Nanobody mutations against a Lentzea HIT family protein

How can a binder cover a surface where nonpolar side chains lie among charged groups and exposed backbone, without burying polar atoms that find no partner? This is the problem posed by a site of helices, strands and loops on a histidine triad (HIT) family protein from Lentzea. All structures and binding outcomes here are computed, not measured in an assay.

Target sequence: MPTTQTCTFCSIAAGEVPAQVVHEWPDAIAIIPPNAVTAGGGHVLVLPRCHVATATEDPTVTGTVAVRAAQLANALGWEHLNMIDNVGADASQTVFHYHRHMVRRRAGDRIQLPWPQEN

Starting nanobody: QVQLVESGGALVQPGGSLRLSCAASGFTIRGFVVRWYRQAPGKEREWVAGIIVSTGFTSYEDSVEGRFTISRDDARNTVYLQMNSLKPEDTAVYYCAALDVTSGRLSGGYWGQGTQVTVSS

The predicted pose of the binder on its target:
């Protein structure tokens, strides 16, 4: 039995710490992040229940998360979105429990991306 | 037998309010995402709002956000669409659909037959 669990996302996935849950699967959970980049629930995190630090640590886990995020986007009617994995601190990862960002996009929303934008 | 039935459609004046119901029988609606669509004459069916029934997470099309509210009643196995500040352009047949989140495909879901909403003075 582990002596201490220090990962907040592990605690959220276990139901031990409250979060704004969007949906749950046996292998993953979708939540609203506390500092969402969009208003009105257009920013969702999908994360595995098991602890892997980054998207590259266990590619099978990453595949599972990708499937759950795509299923959720379709179910919610999100026709335009970015799906983003931040891998490592230099890529703006601040929590080292892998999580995929789903960011719903709308014309003129001014969300900044790393490539040239037409807005 | 599996059924979704919409009800509550009516004639209402601009600025008025109306509540639609999407009642499920033969299955438990809590395990699904419920989406509301509408179709005006001569136009394609468009998505309006959705709710993940188990968690209450909602999503709205831009033109209805702030005016429409989707909610659930587990005891009645029913999802509601509260429509406020109605406009003539909201006139349409409204449909509900229940979709399994894991499939994420419209063709795998259950559909109602629709209820007419007419907004006119």
């Amino acid at each position: 039995m582990p002596t201490t669990q220090t990962c907040t996302f592990c605690s959220i996935a276990a139901g031990e710490v409250p979060a704004q849950v969007v949906h749950e699967w046996p292998d993953a959970i979708a939540i609203i992040p506390p500092n969402a980049v969009t208003a009105g629930g257009g920013h969702v995190l999908v994360l595995p229940r098991c602890h892997v630090a980054t998207a590259t640590e266990d590619p099978t886990v990453t595949g599972t998360v990708a499937v759950r995020a795509a299923q959720l986007a379709n179910a919610l009617g999100w026709e335009h979105l970015n799906m983003i994995d931040n891998v490592g601190a230099d890529a703006s990862q601040t929590v080292f429990h892998y999580h995929r960002h789903m960011v719903r996009r709308r014309a003129g929303d001014r969300i900044q991306l790393p490539w040239p934008q037409e807005n | 037998q599996v059924q979704l039935v919409e009800s509550g459609g009516a004639l209402v004046q601009p600025g008025g309010s109306l509540r639609l119901s999407c009642a499920a029988s033969g299955f438990t609606i809590r395990g699904f995402v419920v989406r509301w669509y509408r179709q005006a004459p001569g136009k394609e069916r468009e998505w309006v709002a959705g709710i993940i029934v188990s968690t209450g997470f909602t999503s709205y099309e831009d033109s209805v956000e702030g005016r429409f509210t989707i909610s659930r009643d587990d005891a009645r196995n029913t999802v509601y669409l509260q429509m406020n500040s109605l406009k003539p352009e909201d006139t349409a047949v409204y449909y509900c659909a229940a979709l399994d989140v894991t499939s994420g495909r419209l063709s795998g879901g259950y559909w109602g037959q629709g209820t007419q909403v007419t907004v006119s003075s």

Numbering is sequential along each chain. Every mutation is in the binder, whose variable loops are CDR1, CDR2 and CDR3. Each variant is built from and compared with the running best, initially the starting nanobody.

Variant 1. Binder F57 in CDR2 rests against target V22, I32, G41 and L76, while V101 in CDR3 meets target H23, W25, L72 and A75. Which binds more strongly, F57W with V101S or the running best? Result: The running best is predicted to bind more strongly. W57 loses target L76, and S101 trades its packing for a backbone hydrogen bond to target H23, probably a poor exchange for nonpolar contact.

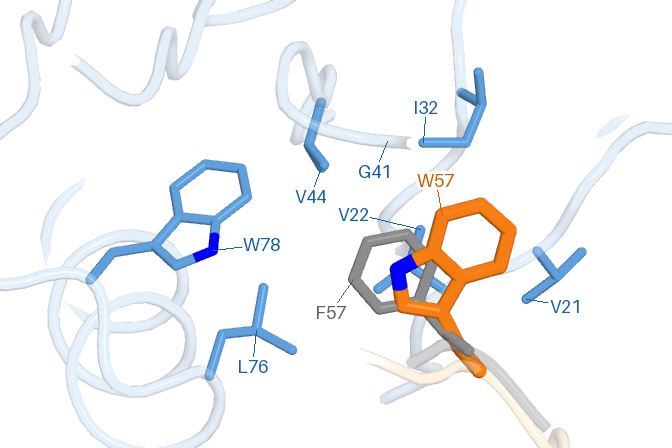
F57W near target V22, I32 and L76, with the old side chain gray, the new one orange and target residues blue. Only one of the repeated predictions is pictured each time, with dashes for its possible hydrogen bonds; a bond that most other predictions lack is treated as absent in the text.

Variant 2. In CDR3, the backbone of T102 hydrogen-bonds to target Q71, and G104 grazes target Q71, N74 and A75. Is the binder improved by T102V with G104I? Result: It appears not; predicted binding is about the same, and the running best stays. V102 loses the bond, I104 brushes target Q71, and binder S59 gains contact with target L76. The lost bond may be dispensable, or offset by that gain.

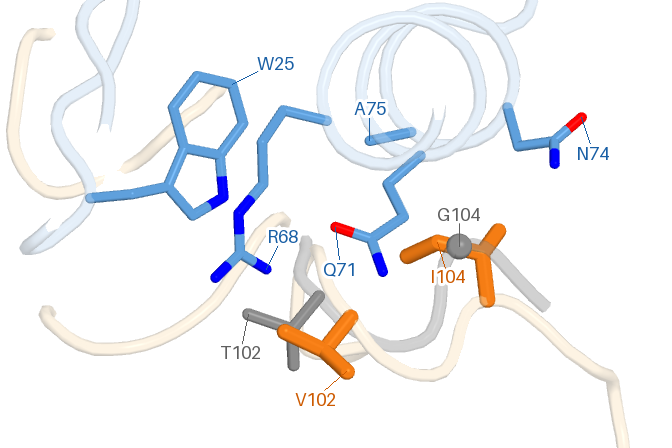
T102V and G104I beside target W25, Q71, N74 and A75.

Variant 3. In CDR2, S54 lightly touches target H23, and F57 covers the nonpolar patch around target V22 and L76. What do S54V and F57N do to binding? Result: They greatly impair predicted binding. No reliable bound arrangement emerges, so the new contacts are unknown. A small polar amide is plausibly a poor substitute for the phenyl ring, though S54V may contribute.

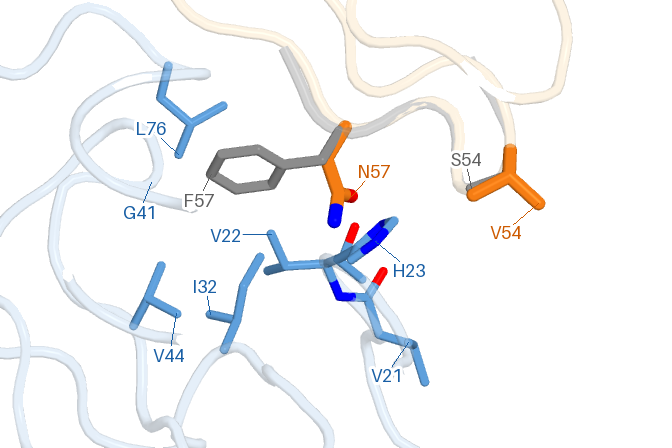
F57N and S54V laid onto the earlier design's pose, near target V22, H23 and L76.

Variant 4. Binder F57 sits on that patch, while binder G104 skims the target helix at Q71. Does F57D with G104K affect binding? Result: It seems to: modelled binding weakens sharply. The binder cannot be placed with confidence. Burying aspartate's charge among nonpolar groups would be costly, although the lysine's effect cannot be separated.

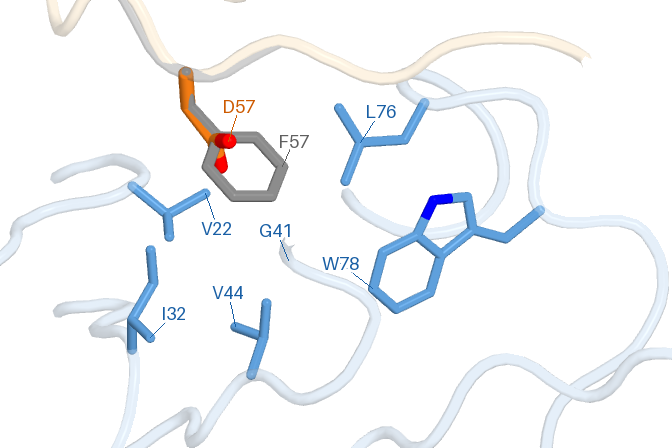
F57D laid onto the earlier design's pose, among target V22, I32, L76 and W78.

Variant 5. In CDR2, T55 contacts target V21 and V22 and hydrogen-bonds to the latter's backbone, while S59 hydrogen-bonds to target W78 and R104. Which way do T55F and S59L shift affinity? Result: Downward; predicted affinity drops steeply. The complex has no dependable geometry. Both mutations replace a small hydroxyl-bearing side chain with a larger hydrocarbon, which probably costs hydrogen bonds and crowds the interface.

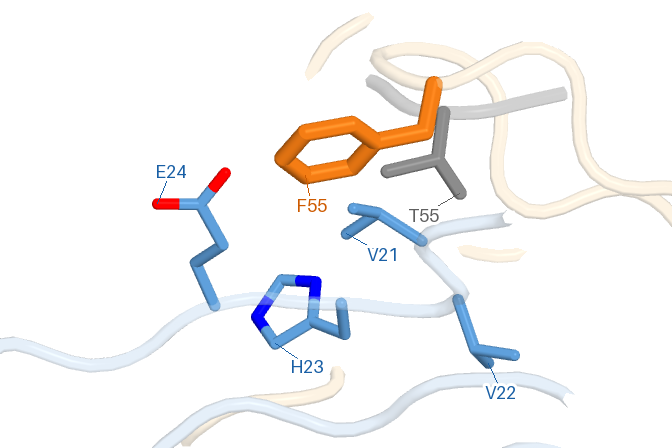
T55F alongside target V21, V22, H23 and E24.

Variant 6. Binder F57 lies against target V22, I32, G41 and L76, and binder V101 against target H23, W25, L72 and A75. Which binds more strongly, F57W with V101Y or the running best? Result: The running best, by a wide predicted margin. No trustworthy pose is found. Only position 101 differs from variant 1, so alongside W57 tyrosine fares worse than serine, perhaps because its ring is too large.

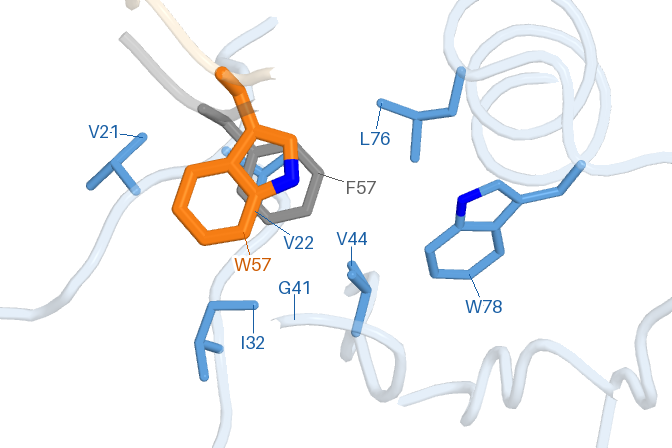
F57W with target V22, I32, V44 and L76.

Variant 7. Binder F57 presents a flat ring to the patch that includes target I32, and binder G104 only just reaches target Q71, N74 and A75. Is the binder improved by F57M with G104Q? Result: It appears not; computed binding worsens. M57 keeps target V22, G41 and L76 but loses I32, Q104 grazes target Q71, and binder S59 loses its bond to target W78. A flexible nonpolar chain may fill the patch less well than the ring.

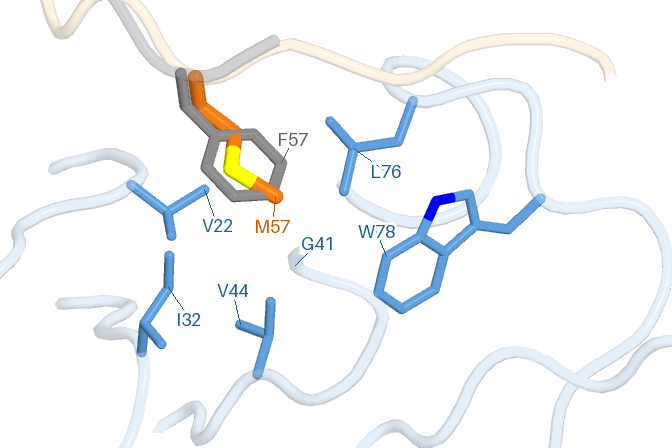
F57M among target V22, I32, G41 and L76.

Variant 8. Binder S59 hydrogen-bonds to target W78 and R104, whereas binder G104 makes only glancing contact around target Q71. What do S59G and G104L do to binding? Result: They are predicted to impair it. G59 has no lasting contact, while the backbone of L104 gains a hydrogen bond to target Q71. That gain apparently fails to repay the loss of serine's hydroxyl.

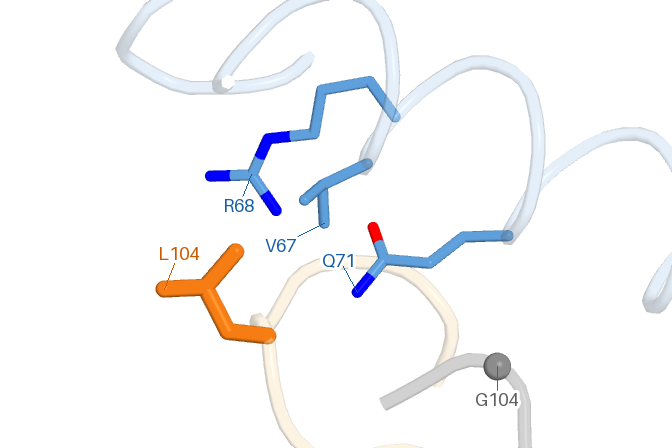
G104L near target V67, R68 and Q71, with the earlier binder laid onto the variant's pose.

Variant 9. Binder T55 nestles against target V21 and V22, bonding to the V22 backbone, and binder G104 brushes the target helix. Does T55W with G104A affect binding? Result: It seems to: predicted binding becomes far weaker. No convincing complex is modelled. Since binder position 104 accepts the larger isoleucine in variant 2, suspicion falls on the bulky tryptophan, though it is not tested alone.

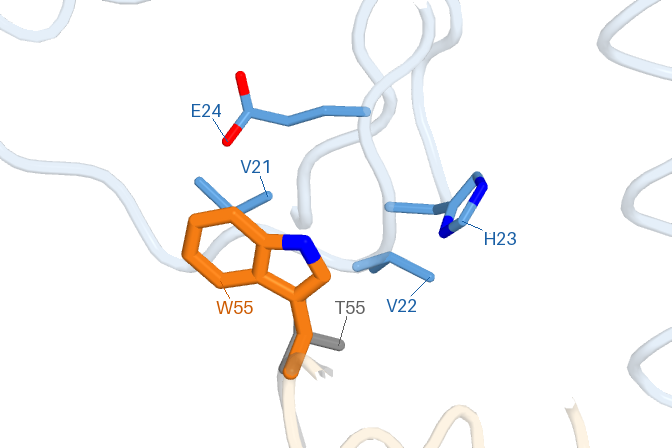
T55W beside target V21, V22, H23 and E24.

Variant 10. In CDR3, T102 bonds through its backbone to target Q71, and S107 has no persistent target contact. Which way do T102S and S107I shift affinity? Result: Upward; affinity is predicted to rise, and both mutations enter the running best. S102 keeps the backbone bond, and I107 still has no regular partner on the target. These contacts do not explain the gain.

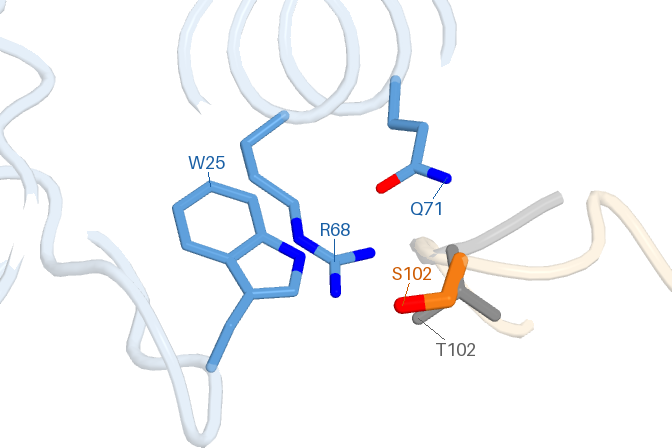
T102S near target W25, R68 and Q71.

Variant 11. In the updated running best, V33 in CDR1 grazes target A75, and binder F57 reaches target V44 and W78 as well as V22, I32, G41 and L76. Which binds more strongly, V33L with F57I or the running best? Result: The running best is expected to bind far more strongly. The variant's placement is uncertain. Branched isoleucine may fail to reproduce the ring's broad contact, and the longer leucine could also interfere.

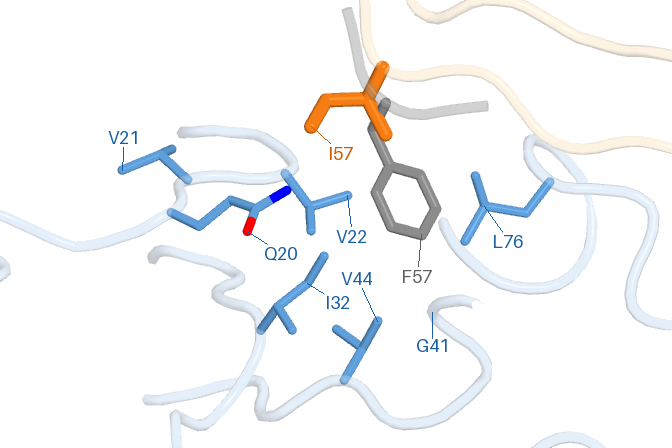
F57I among target V22, I32, V44 and L76.

Variant 12. Binder T55 holds the target's V22 backbone and touches V21, while binder F57 fills the adjoining nonpolar patch. Is the binder improved by T55I with F57N? Result: It appears not; predicted binding worsens greatly. There is no reliable pose to inspect. Isoleucine keeps threonine's branching but lacks its hydroxyl, and asparagine removes the ring, so neighboring anchors may be lost together.

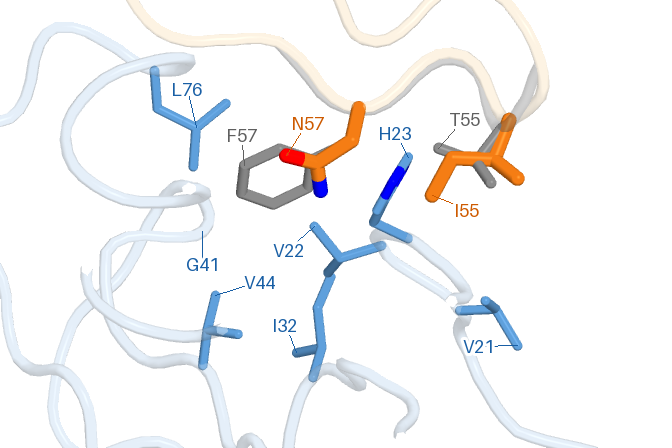
F57N and T55I laid onto the earlier design's pose, near target V21, V22, I32 and L76.

Variant 13. Neither S103 nor I107 in CDR3 contacts the target consistently. What do S103K and I107E do to binding? Result: They impair modelled binding. K103 brushes target Q71, E107 makes no stable contact, and binder G104 gains a backbone hydrogen bond to target N74. The contacts leave the decline unexplained; the new charges might alter the loop's preferred shape.

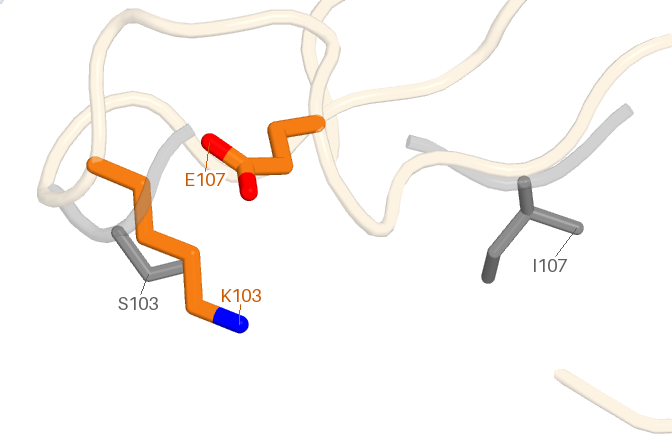
S103K and I107E, with no target residue close enough to be drawn.

Variant 14. I52 in CDR2 leans on target V22 and L76, and binder V101 now rests on target H23 and A75. Does I52P with V101I affect binding? Result: It seems to: computed binding weakens severely. P52 keeps target L76 but loses V22, while I101 adds target Q71 and L72. Proline may distort CDR2, or isoleucine may crowd its site despite touching more of it.

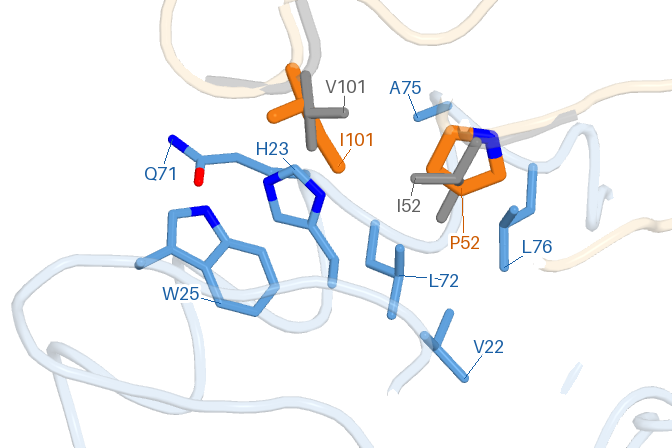
V101I and I52P with target V22, H23, L72, A75 and L76.

Variant 15. In CDR3, L99 skims target A75, and V101 sits against target H23 and A75. Which way do L99H and V101S shift affinity? Result: Downward; a large drop is predicted. H99 has no steady partner, and S101 swaps packing for a backbone hydrogen bond to target H23. Binder W47 also loses target L76, and binder S102 its bond to target Q71. Making both positions polar may loosen the wider interface.

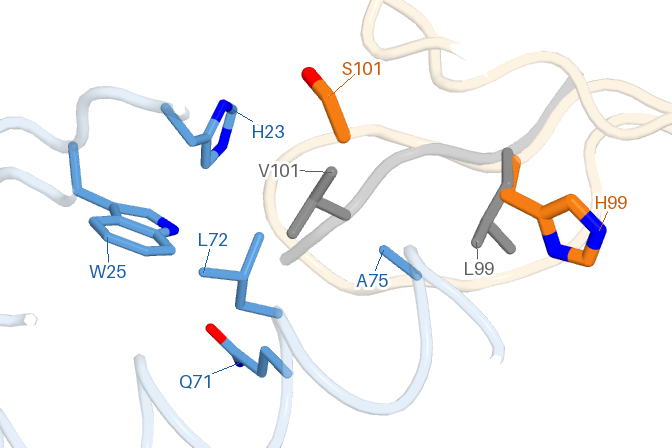
V101S and L99H near target H23, W25, Q71 and A75.

Variant 16. In the running best, I29 in CDR1 and S54 in CDR2 both lack sustained target contact. Which binds more strongly, I29L with S54K or the running best? Result: The variant is predicted to be stronger and becomes the running best. L29 remains without a stable contact, while K54 just reaches target E24. Attraction between opposite charges could help, but the contact is slight and neither mutation is isolated.

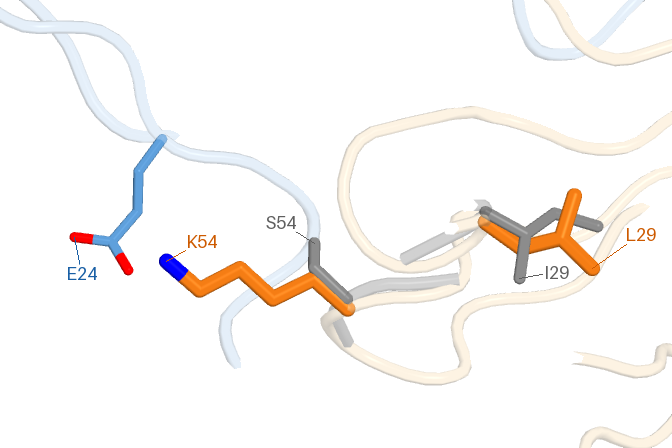
S54K and I29L, shown with target E24.

Variant 17. Binder S59 now touches target L76 and hydrogen-bonds to its backbone and to target W78. Binder S102 bonds to target W25 and, through its own backbone, to target Q71. Is the binder improved by S59F with S102Y? Result: It appears not; predicted binding worsens. F59 rests on target L76 and Y102 on target W25, but those hydrogen bonds vanish, and binder F57 loses target V44 and W78. The rings probably sacrifice polar pairing and disturb nearby packing.

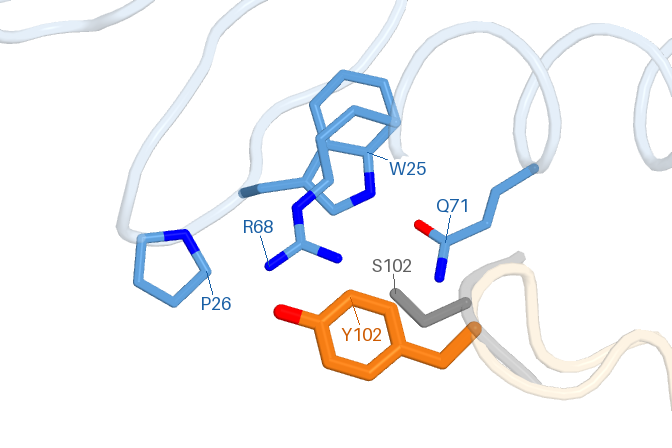
S102Y beside target W25, P26, R68 and Q71.

The best design overall is variant 16, which carries I29L, S54K, T102S and S107I. It is predicted to bind far better than the start, with a confidently modelled interface.

Final sequence: QVQLVESGGALVQPGGSLRLSCAASGFTLRGFVVRWYRQAPGKEREWVAGIIVKTGFTSYEDSVEGRFTISRDDARNTVYLQMNSLKPEDTAVYYCAALDVSSGRLIGGYWGQGTQVTVSS

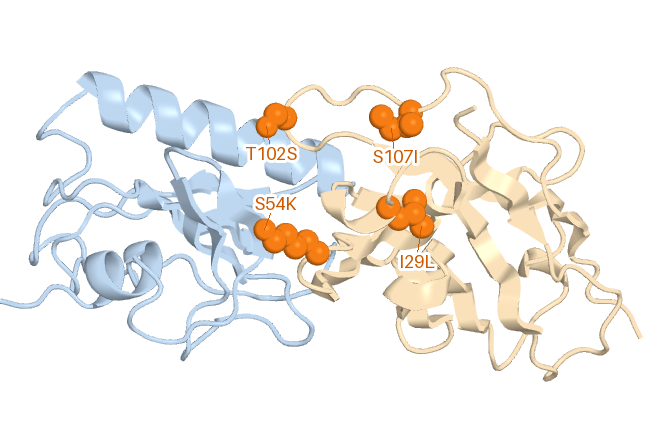
The whole final complex, with the target pale blue, the binder pale orange and side chains that differ from the start as orange spheres.

The predictions favor a binder anchored by CDR2: phenylalanine at 57 on the patch of target V22, I32, G41, V44, L76 and W78, isoleucine at 52 beside it, and small hydroxyl-bearing residues at 55 and 59 to bond with the target's backbone and W78. In CDR3 they favor valine at 101 against target H23 and A75, and serine at 102 by target W25 and Q71. Binder R35 bonds to the backbone of target N74. In the framework, W47 meets target L76 and G77, the Y60 backbone bonds to target R104, and D62 and E65 form salt bridges with target R106, though no variant tests these supporting positions.

The predicted gains come with conservative or peripheral changes, including lysine at binder position 54 and isoleucine at 107. Because the mutations come in pairs, individual preferences remain inferences. Taken together, the predictions argue against replacing binder F57, putting larger nonpolar groups at 55 or 59, removing the hydroxyl at 59, introducing proline at 52, or making 101 polar or bulkier.